# Side-chain changes in a minibinder against an Alienimonas protein

The target is a putative restriction endonuclease domain-containing protein from Alienimonas.

Target sequence: MPDLLDAPPPTPAPAAPALRERPVGVSTPEPVPPPESPRPLRVTVEMYHAMIGAGVFDGIGGRRIELLDEELVEMSPAYAPQEFHVGLAADVLRELIPSGWSVREEKSIVMPRSEPEPDVAVLKKASKFFYSRKPRPDEVALVVEVSDSTLHHDRTRKAAIYATAGISPYWIVNLPERVLEVRTDPHGETYRSLRTYGEEETIEFALDGRAFSLPVAELLPEAETDDG

Starting binder: RKPVKINISDLFKKLQEAFEKGDYEDVQDLLQELLYAFAEGFKASKRNDPDDDDEEEDKELREELREEASEILEFFLEFFEYWRHYRKNR

Structure prediction before any mutation:
């Protein structure tokens, strides 16, 4: 059973757009060792919006970009199990939140230097308020990231972005470890509180002063095999 | 509008030269300059024509900028993949 789907993609040397007629064998001799990581491209939020409005991101082959601290960052490709759990978390939260609130999936939040796309966001306003504008952090009651391969990024870079914006709570649904990580008490670029809940626990939490209860298992993959 | 297009064309040429020489620091600098030039062009075309009747000329400019910016962004993404692959073999 060959698993070409798991093989690293053969990545021939890319060319600049004006270099599409590049010579065969673009593997060039290297006079200088490259740095360990290329520098990200930088734009302001205003410039980012101008690019979105012009459709620039529609022409990059389905690759997804978000803006983090004025850096263009490519998002990890979505795949079916993670996508399922994004939808599951959103559905669960839609059943819990009060009338007049809304849940968004994979839609951006506008900040002064960032425009992240959380997997799920609970907003303190009905969705109609956002048909012509994007939400700001003070309209957000909860952000959820559903993590499989992105756990480090969600725990570090994304956490710093959300904490700086004052978003609380911040949830990471940790699919590999089957736990819910709950970060609260944002201060600067960090959260001062981290609680981790296993699948057999029920979390009691507050959103905008309202109390809620949720069995953690409702957010996680089913553990038992199908016998029915 | 012409100054923006002329600047971008010059930057494209420099980018091609830097990439062919393997000057990857210069490639990154030029990609950043190109992206800023595109973003400024998009802002200028929108800000100058809120209700302008010369909509067809602005549409052509925005379309040209969009196509060029998409190509540069795609190059940037492929350059990252190339960079990672190249490092793995060195």
């Amino acid at each position: 059973m060959p698993d070409l789907l798991d093989a690293p993609p053969p990545t021939p040397a890319p060319a600049a757009p004006a270099l599409r007629e590049r010579p065969v064998g673009v593997s060039t001799p290297e006079p200088v060792p490259p740095p360990e990581s290329p520098r990200p491209l930088r734009v302001t939020v205003e410039m980012y919006h101008a690019m979105i409005g012009a459709g620039v991101f529609d022409g990059i082959g389905g690759r997804r970009i978000e803006l983090l601290d004025e850096e263009l960052v490519e998002m990890s490709p979505a795949y079916a199990p993670q996508e399922f759990h994004v939808g599951l978390a959103a559905d669960v939260l839609r059943e819990l939140i009060p009338s007049g609130w809304s849940v968004r999936e994979e839609k951006s939040i506008v900040m002064p230097r960032s425009e992240p796309e959380p997997d799920v966001a609970v907003l303190k306003k009905a969705s109609k308020f956002f048909y012509s504008r994007k939400p700001r952090p003070d309209e957000v009651a909860l952000v959820v990231e559903v993590s499989d391969s992105t756990l480090h990024h969600d725990r570090t870079r994304k956490a710093a972005i959300y904490a700086t914006a004052g978003i609380s709570p911040y949830w990471i649904v940790n699919l590999p470890e089957r736990v819910l990580e709950v970060r609260t008490d944002p201060h600067g670029e960090t959260y001062r509180s981290l609680r981790t809940y296993g699948e057999e626990e029920t979390i009691e939490f507050a959103l905008d002063g309202r109390a809620f209860s949720l069995p953690v298992a409702e957010l996680l993959p089913e553990a038992e095999t199908d016998d029915g | 509008r012409k100054p923006v297009k002329i600047n971008i064309s010059d930057l494209f040429k420099k980018l091609q030269e830097a990439f062919e020489k393997g000057d990857y620091e210069d490639v990154q600098d030029l990609l950043q300059e190109l992206l800023y030039a595109f973003a400024e062009g998009f802002k200028a075309s929108k800000r100058n024509d809120p209700d302008d009747d010369d909509e067809e000329e602005d549409k052509e400019l925005r379309e040209e900028l969009r196509e060029e910016a998409s190509e540069i962004l795609e190059f940037f993404l492929e350059f990252f993949e190339y960079w990672r692959h190249y490092r793995k073999n060195r």

All structures and binding effects described here come from computation, not measurement.

## Round 1: F19->I

With F19->I applied, predicted binding is maintained. In the binder's first helix, the phenylalanine lies against target L19, whereas the smaller isoleucine meets target A16. One nonpolar contact apparently substitutes for another, and the starting design remains the baseline.

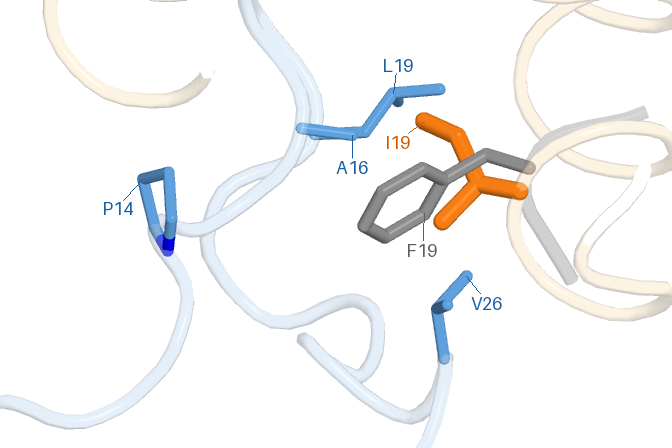
F19->I near target A16 and L19, with the old side chain gray, the new one orange and target residues blue. Dashes in these pictures mark polar contacts in a single prediction; the description keeps to bonds found in a majority of the models.

## Round 2: E20->A

The computed outcome of E20->A is flat for binding. This first-helix glutamate only grazes target T28, and alanine makes no lasting contact, so there seems to be little to lose. The baseline stands.

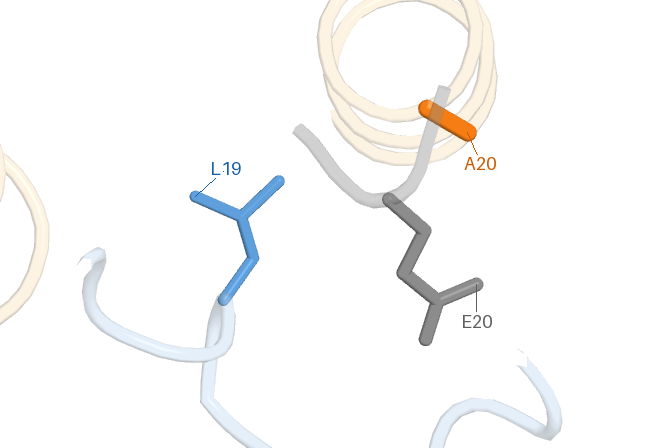
E20->A shown with target L19.

## Round 3: F42->Y and L65->Y

Together, F42->Y and L65->Y sharply reduce predicted engagement, leaving no reliable model of the complex. In the baseline, F42 of the second helix rests on a nonpolar patch of target A50, M51, A54 and V56, while L65 of the third helix has no stable target contact. A hydroxyl might suit that patch poorly, but this round cannot separate the changes. Neither is kept.

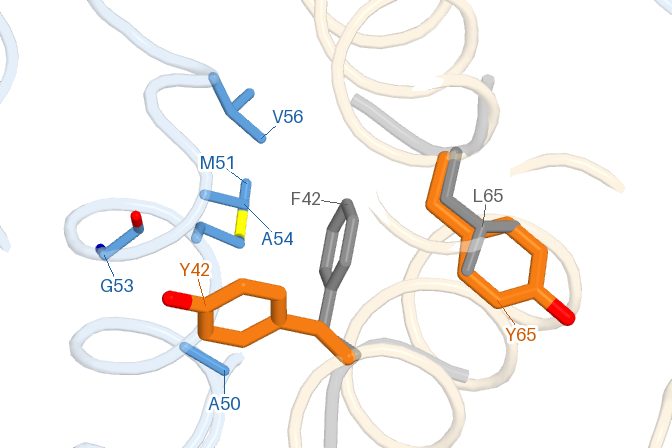
F42->Y and L65->Y with target A50, M51, A54 and V56.

## Round 4: Y36->L

Y36->L is predicted to be neutral for binding. The second-helix tyrosine hydrogen bonds to the backbone of target R42 and lies against R42, V43 and M47. Leucine retains only the M47 contact, and the binder shifts its position. The tyrosine's extra interactions appear dispensable, but the baseline is unchanged.

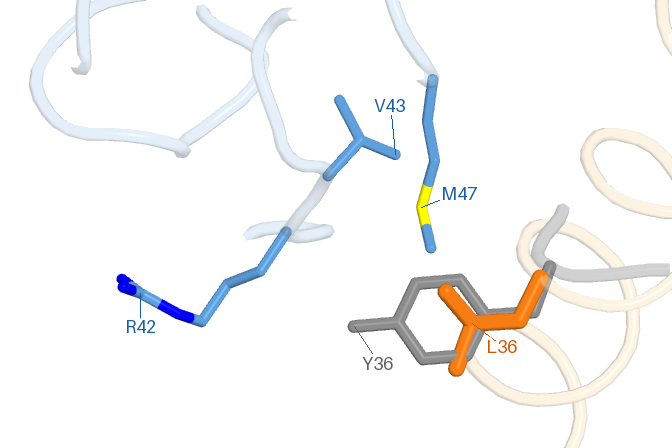
Y36->L beside target R42, V43 and M47.

## Round 5: L65->Y and Y82->W

The mutant carrying L65->Y and Y82->W has greatly diminished predicted binding and no dependable docked structure. Both positions are in the third helix, where Y82 only brushes target T11 and A13. Suspicion falls on L65->Y, which is shared with round 3, although the contacts offer no explanation. The pair is discarded.

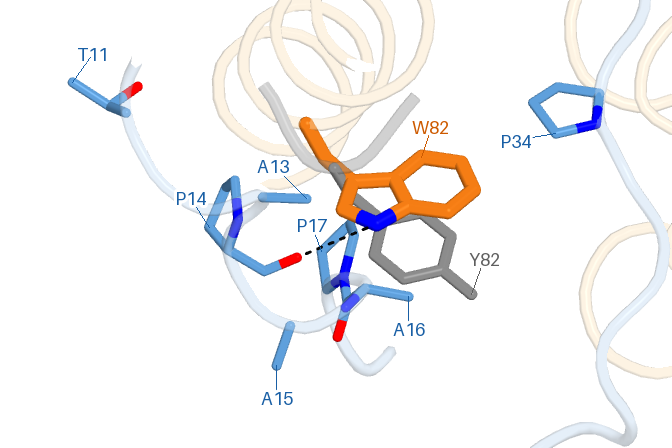
Y82->W with target T11, A13, P14 and neighboring residues.

## Round 6: Y82->W

With Y82->W alone, predicted binding is enhanced. Where tyrosine scarcely reaches the target, tryptophan settles against target P14 and P33. Proline rings pair well with aromatic faces, and the larger indole plausibly bridges these separate parts of the target's proline-rich loop. Binder Y24 and Y86 also gain contact with P33, though Y86 leaves target P34.

This design becomes the baseline. The result also implicates L65->Y in the loss seen in round 5.

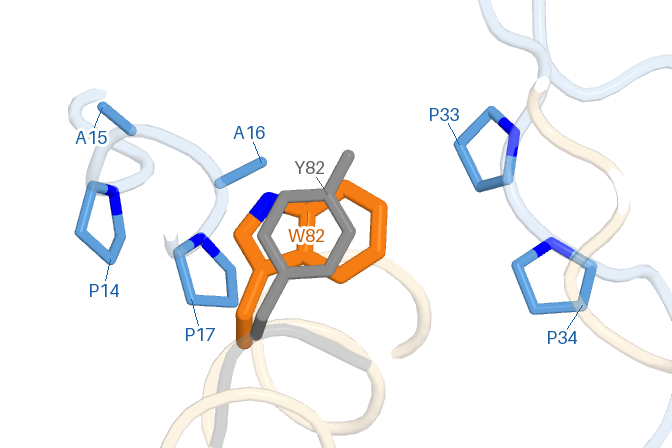
Y82->W near target P14, P33 and P34, with the old binder laid onto the new pose.

## Round 7: E20->A

Computed against the new baseline, E20->A again leaves binding about level. The glutamate skims target R22 and T28, and alanine finds no steady partner. Position 20 still appears peripheral, and the change is not adopted.

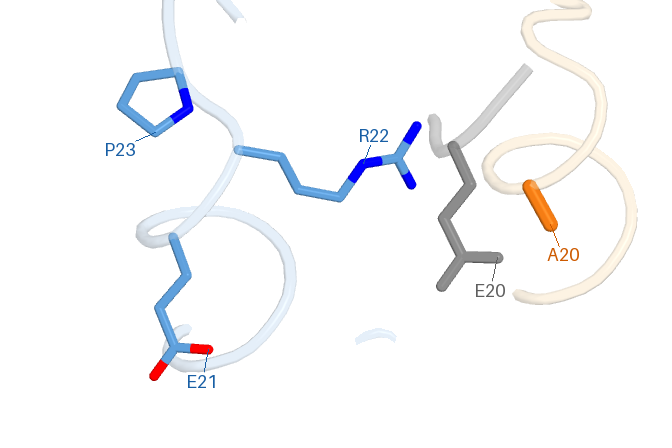
E20->A near target E21, R22 and P23.

## Round 8: E78->A and W83->M

E78->A with W83->M lowers predicted engagement far below the baseline, and the binder cannot be placed with confidence. In the third helix, E78 has only a marginal contact with target R63, whereas W83 lies against target P34 and P38 and hydrogen bonds to the backbone of E36. Methionine lacks both the broad ring and its NH donor, making it the likelier cause, though neither change is isolated. Both are dropped.

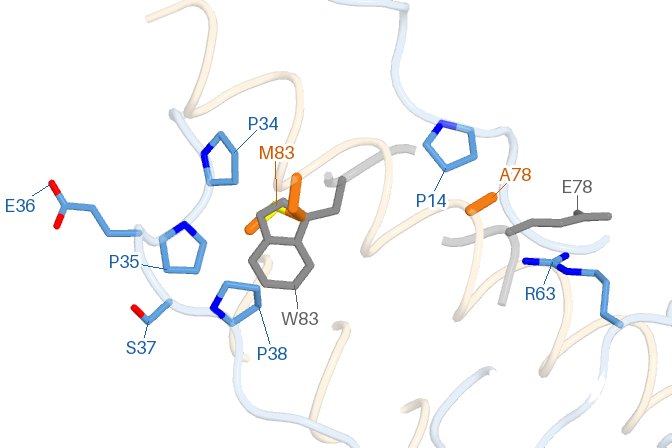
E78->A and W83->M with target P34, E36, P38 and R63.

## Round 9: E81->D

The predicted verdict on E81->D is neutral. The shorter acid in the third helix keeps the salt bridge to target R63 but sits near the like charge of target E74. Elsewhere, binder E71 gains a salt bridge to target R20. These effects may offset one another, and the baseline holds.

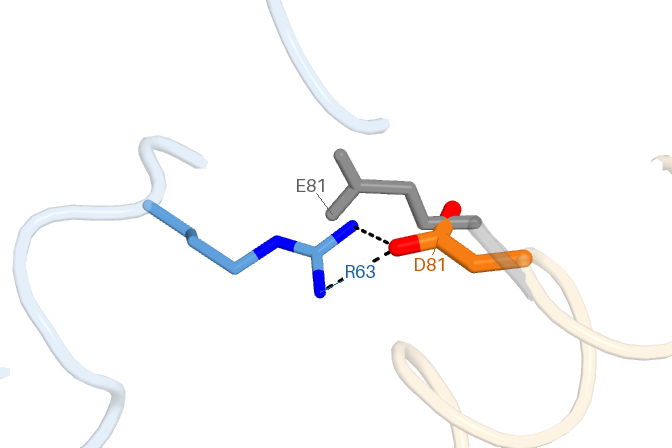
E81->D beside target R63.

## Round 10: F19->L and A69->R

In the F19->L and A69->R mutant, modelled binding is severely diminished, with no trustworthy arrangement of the two proteins. Baseline F19 makes only slight contact with target A16, while A69 in the third helix sits against target V56. A long, charged arginine could crowd that nonpolar site. The earlier tolerance of isoleucine at 19 supports this reading without proving it. Neither change carries forward.

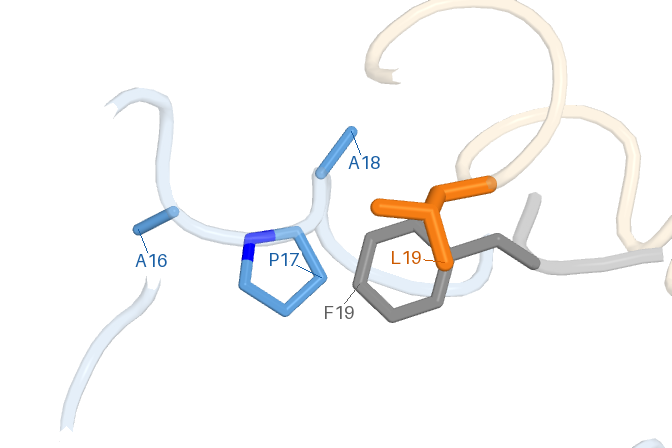
F19->L near target A16, P17 and A18.

## Round 11: F80->L and R90->L

With F80->L and R90->L applied, binding is expected to stay about the same. Leucine at 80, in the third helix, keeps the contact with target P38 but gives up R39. At the binder's tail, L90 reaches target P33, where arginine had no lasting contact, while binder Y24 and W82 lose that proline. Contacts seem to be redistributed without net benefit, so the baseline stays.

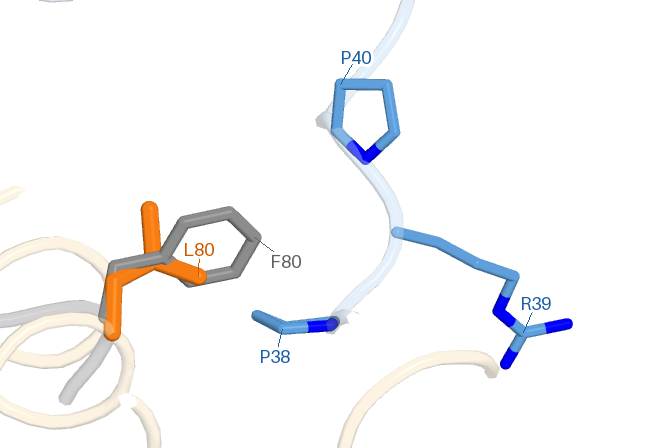
F80->L with target P38, R39 and P40.

## Round 12: E25->S and Q28->H

The computed outcome of E25->S with Q28->H is strongly positive for binding. E25, in the loop before the second helix, forms a salt bridge with target R39 but also lies near the negative charge of target E36. Serine removes both interactions and only lightly touches target V32, P34 and P35. In the second helix, H28 keeps glutamine's hydrogen bond to the target R39 backbone and adds bonds to the R39 side chain and P40 backbone.

Binder G22 and Y24 also form backbone-to-backbone hydrogen bonds with target V32, while binder E81 loses its salt bridge to target R63. Reduced repulsion and better hydrogen bonding may both contribute, but neither change can take the credit alone. Both enter the baseline.

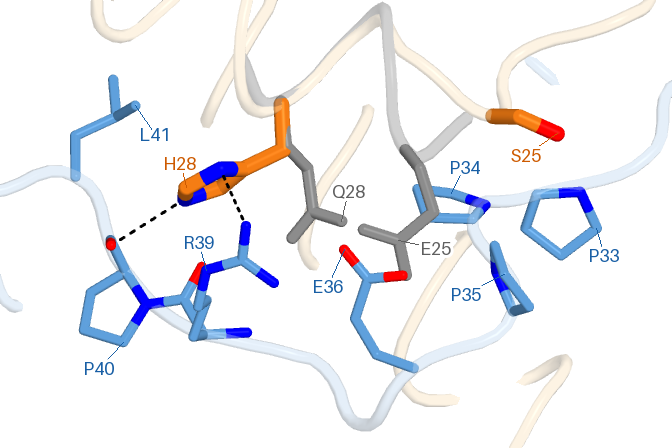
E25->S and Q28->H with target P34, P35, E36, R39 and P40.

## Round 13: W83->Y

W83->Y greatly weakens predicted engagement, and no credible bound structure emerges. The baseline tryptophan contacts target P33, P34, E36, S37 and P38, with hydrogen bonds to the backbones of P34 and E36. Tyrosine is aromatic too, but has a smaller face and a differently placed donor. This loop seems to need the indole itself, consistent with the methionine result in round 8. W83 is retained.

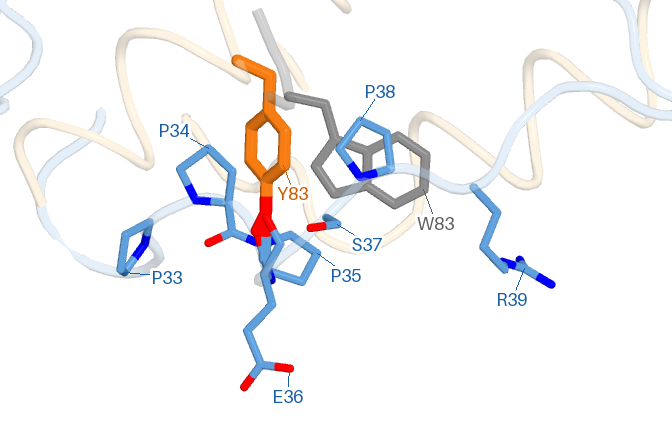
W83->Y beside the target loop from P33 to R39.

## Round 14: R66->K

R66->K is predicted to be neutral for binding. The third-helix arginine lies along target A54, G55 and V56, and lysine keeps the G55 and V56 contacts. Neither forms a salt bridge here, so either long side chain probably provides enough cover. The baseline keeps arginine.

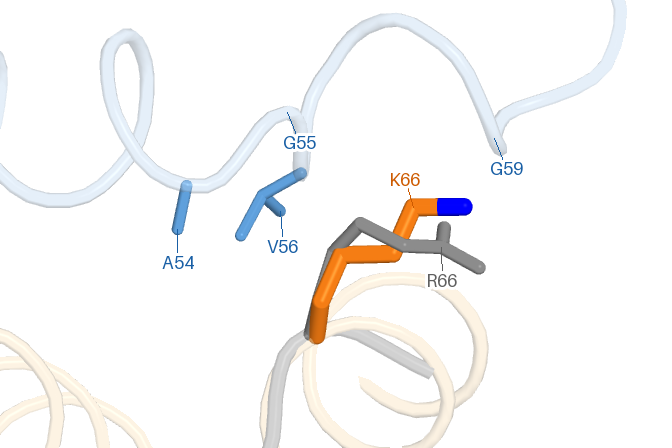
R66->K with target A54, G55 and V56.

## Round 15: F42->Y

The single mutant F42->Y shows a large fall in predicted binding. Phenylalanine contacts target A50, M51, A54 and V56, but tyrosine retains only A54. Binder L31 and L73 also lose their respective contacts with target L41 and I65. The added hydroxyl probably fits poorly in this nonpolar patch and disturbs the wider interface, which may have contributed in round 3 as well. F42 stays.

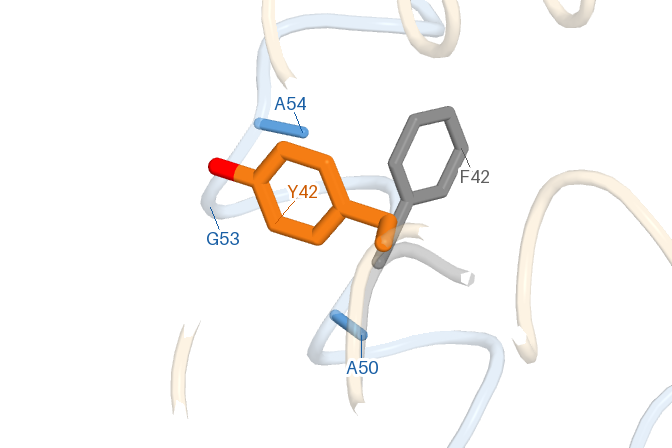
F42->Y near target A50, G53 and A54, with the old binder laid onto the new pose.

## The resulting design

The best design is the baseline from round 12, carrying E25->S, Q28->H and Y82->W. Its interface is modelled with confidence, and its predicted binding is far better than at the start.

Final binder: RKPVKINISDLFKKLQEAFEKGDYSDVHDLLQELLYAFAEGFKASKRNDPDDDDEEEDKELREELREEASEILEFFLEFFEWWRHYRKNR

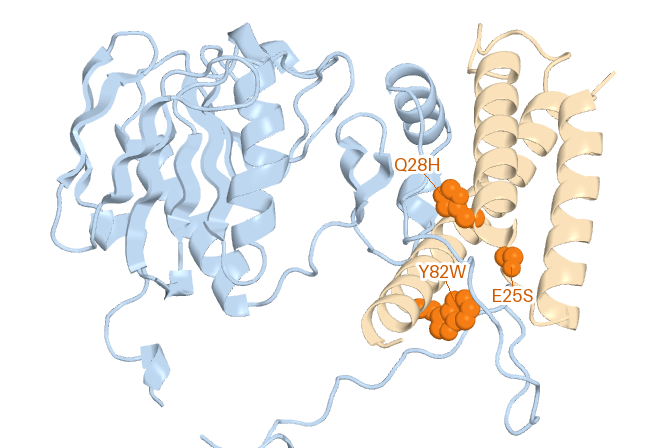
The final complex, with the target pale blue, the binder pale orange and side chains that differ from the start as orange spheres.

## What the target wants from a binder

The predictions favor tryptophan at binder positions 82 and 83, providing broad aromatic faces for the target's prolines and, at 83, hydrogen bonding to its backbone. They favor phenylalanine at 42 against the patch around target M51 and V56. Near target E36, R39 and P40, they favor a small, neutral serine at 25 together with a hydrogen-bonding histidine at 28.

Binder L35 and L73 add nonpolar contacts, and D29 pairs with target R39, though none of these is varied. Positions 20, 36, 66 and 81 tolerate the changes tried, as does 19 with isoleucine.

The predictions disfavor tyrosine at 42 or 83. Tyrosine at 65, methionine at 83 and arginine at 69 also warrant caution, although each appears only alongside another change.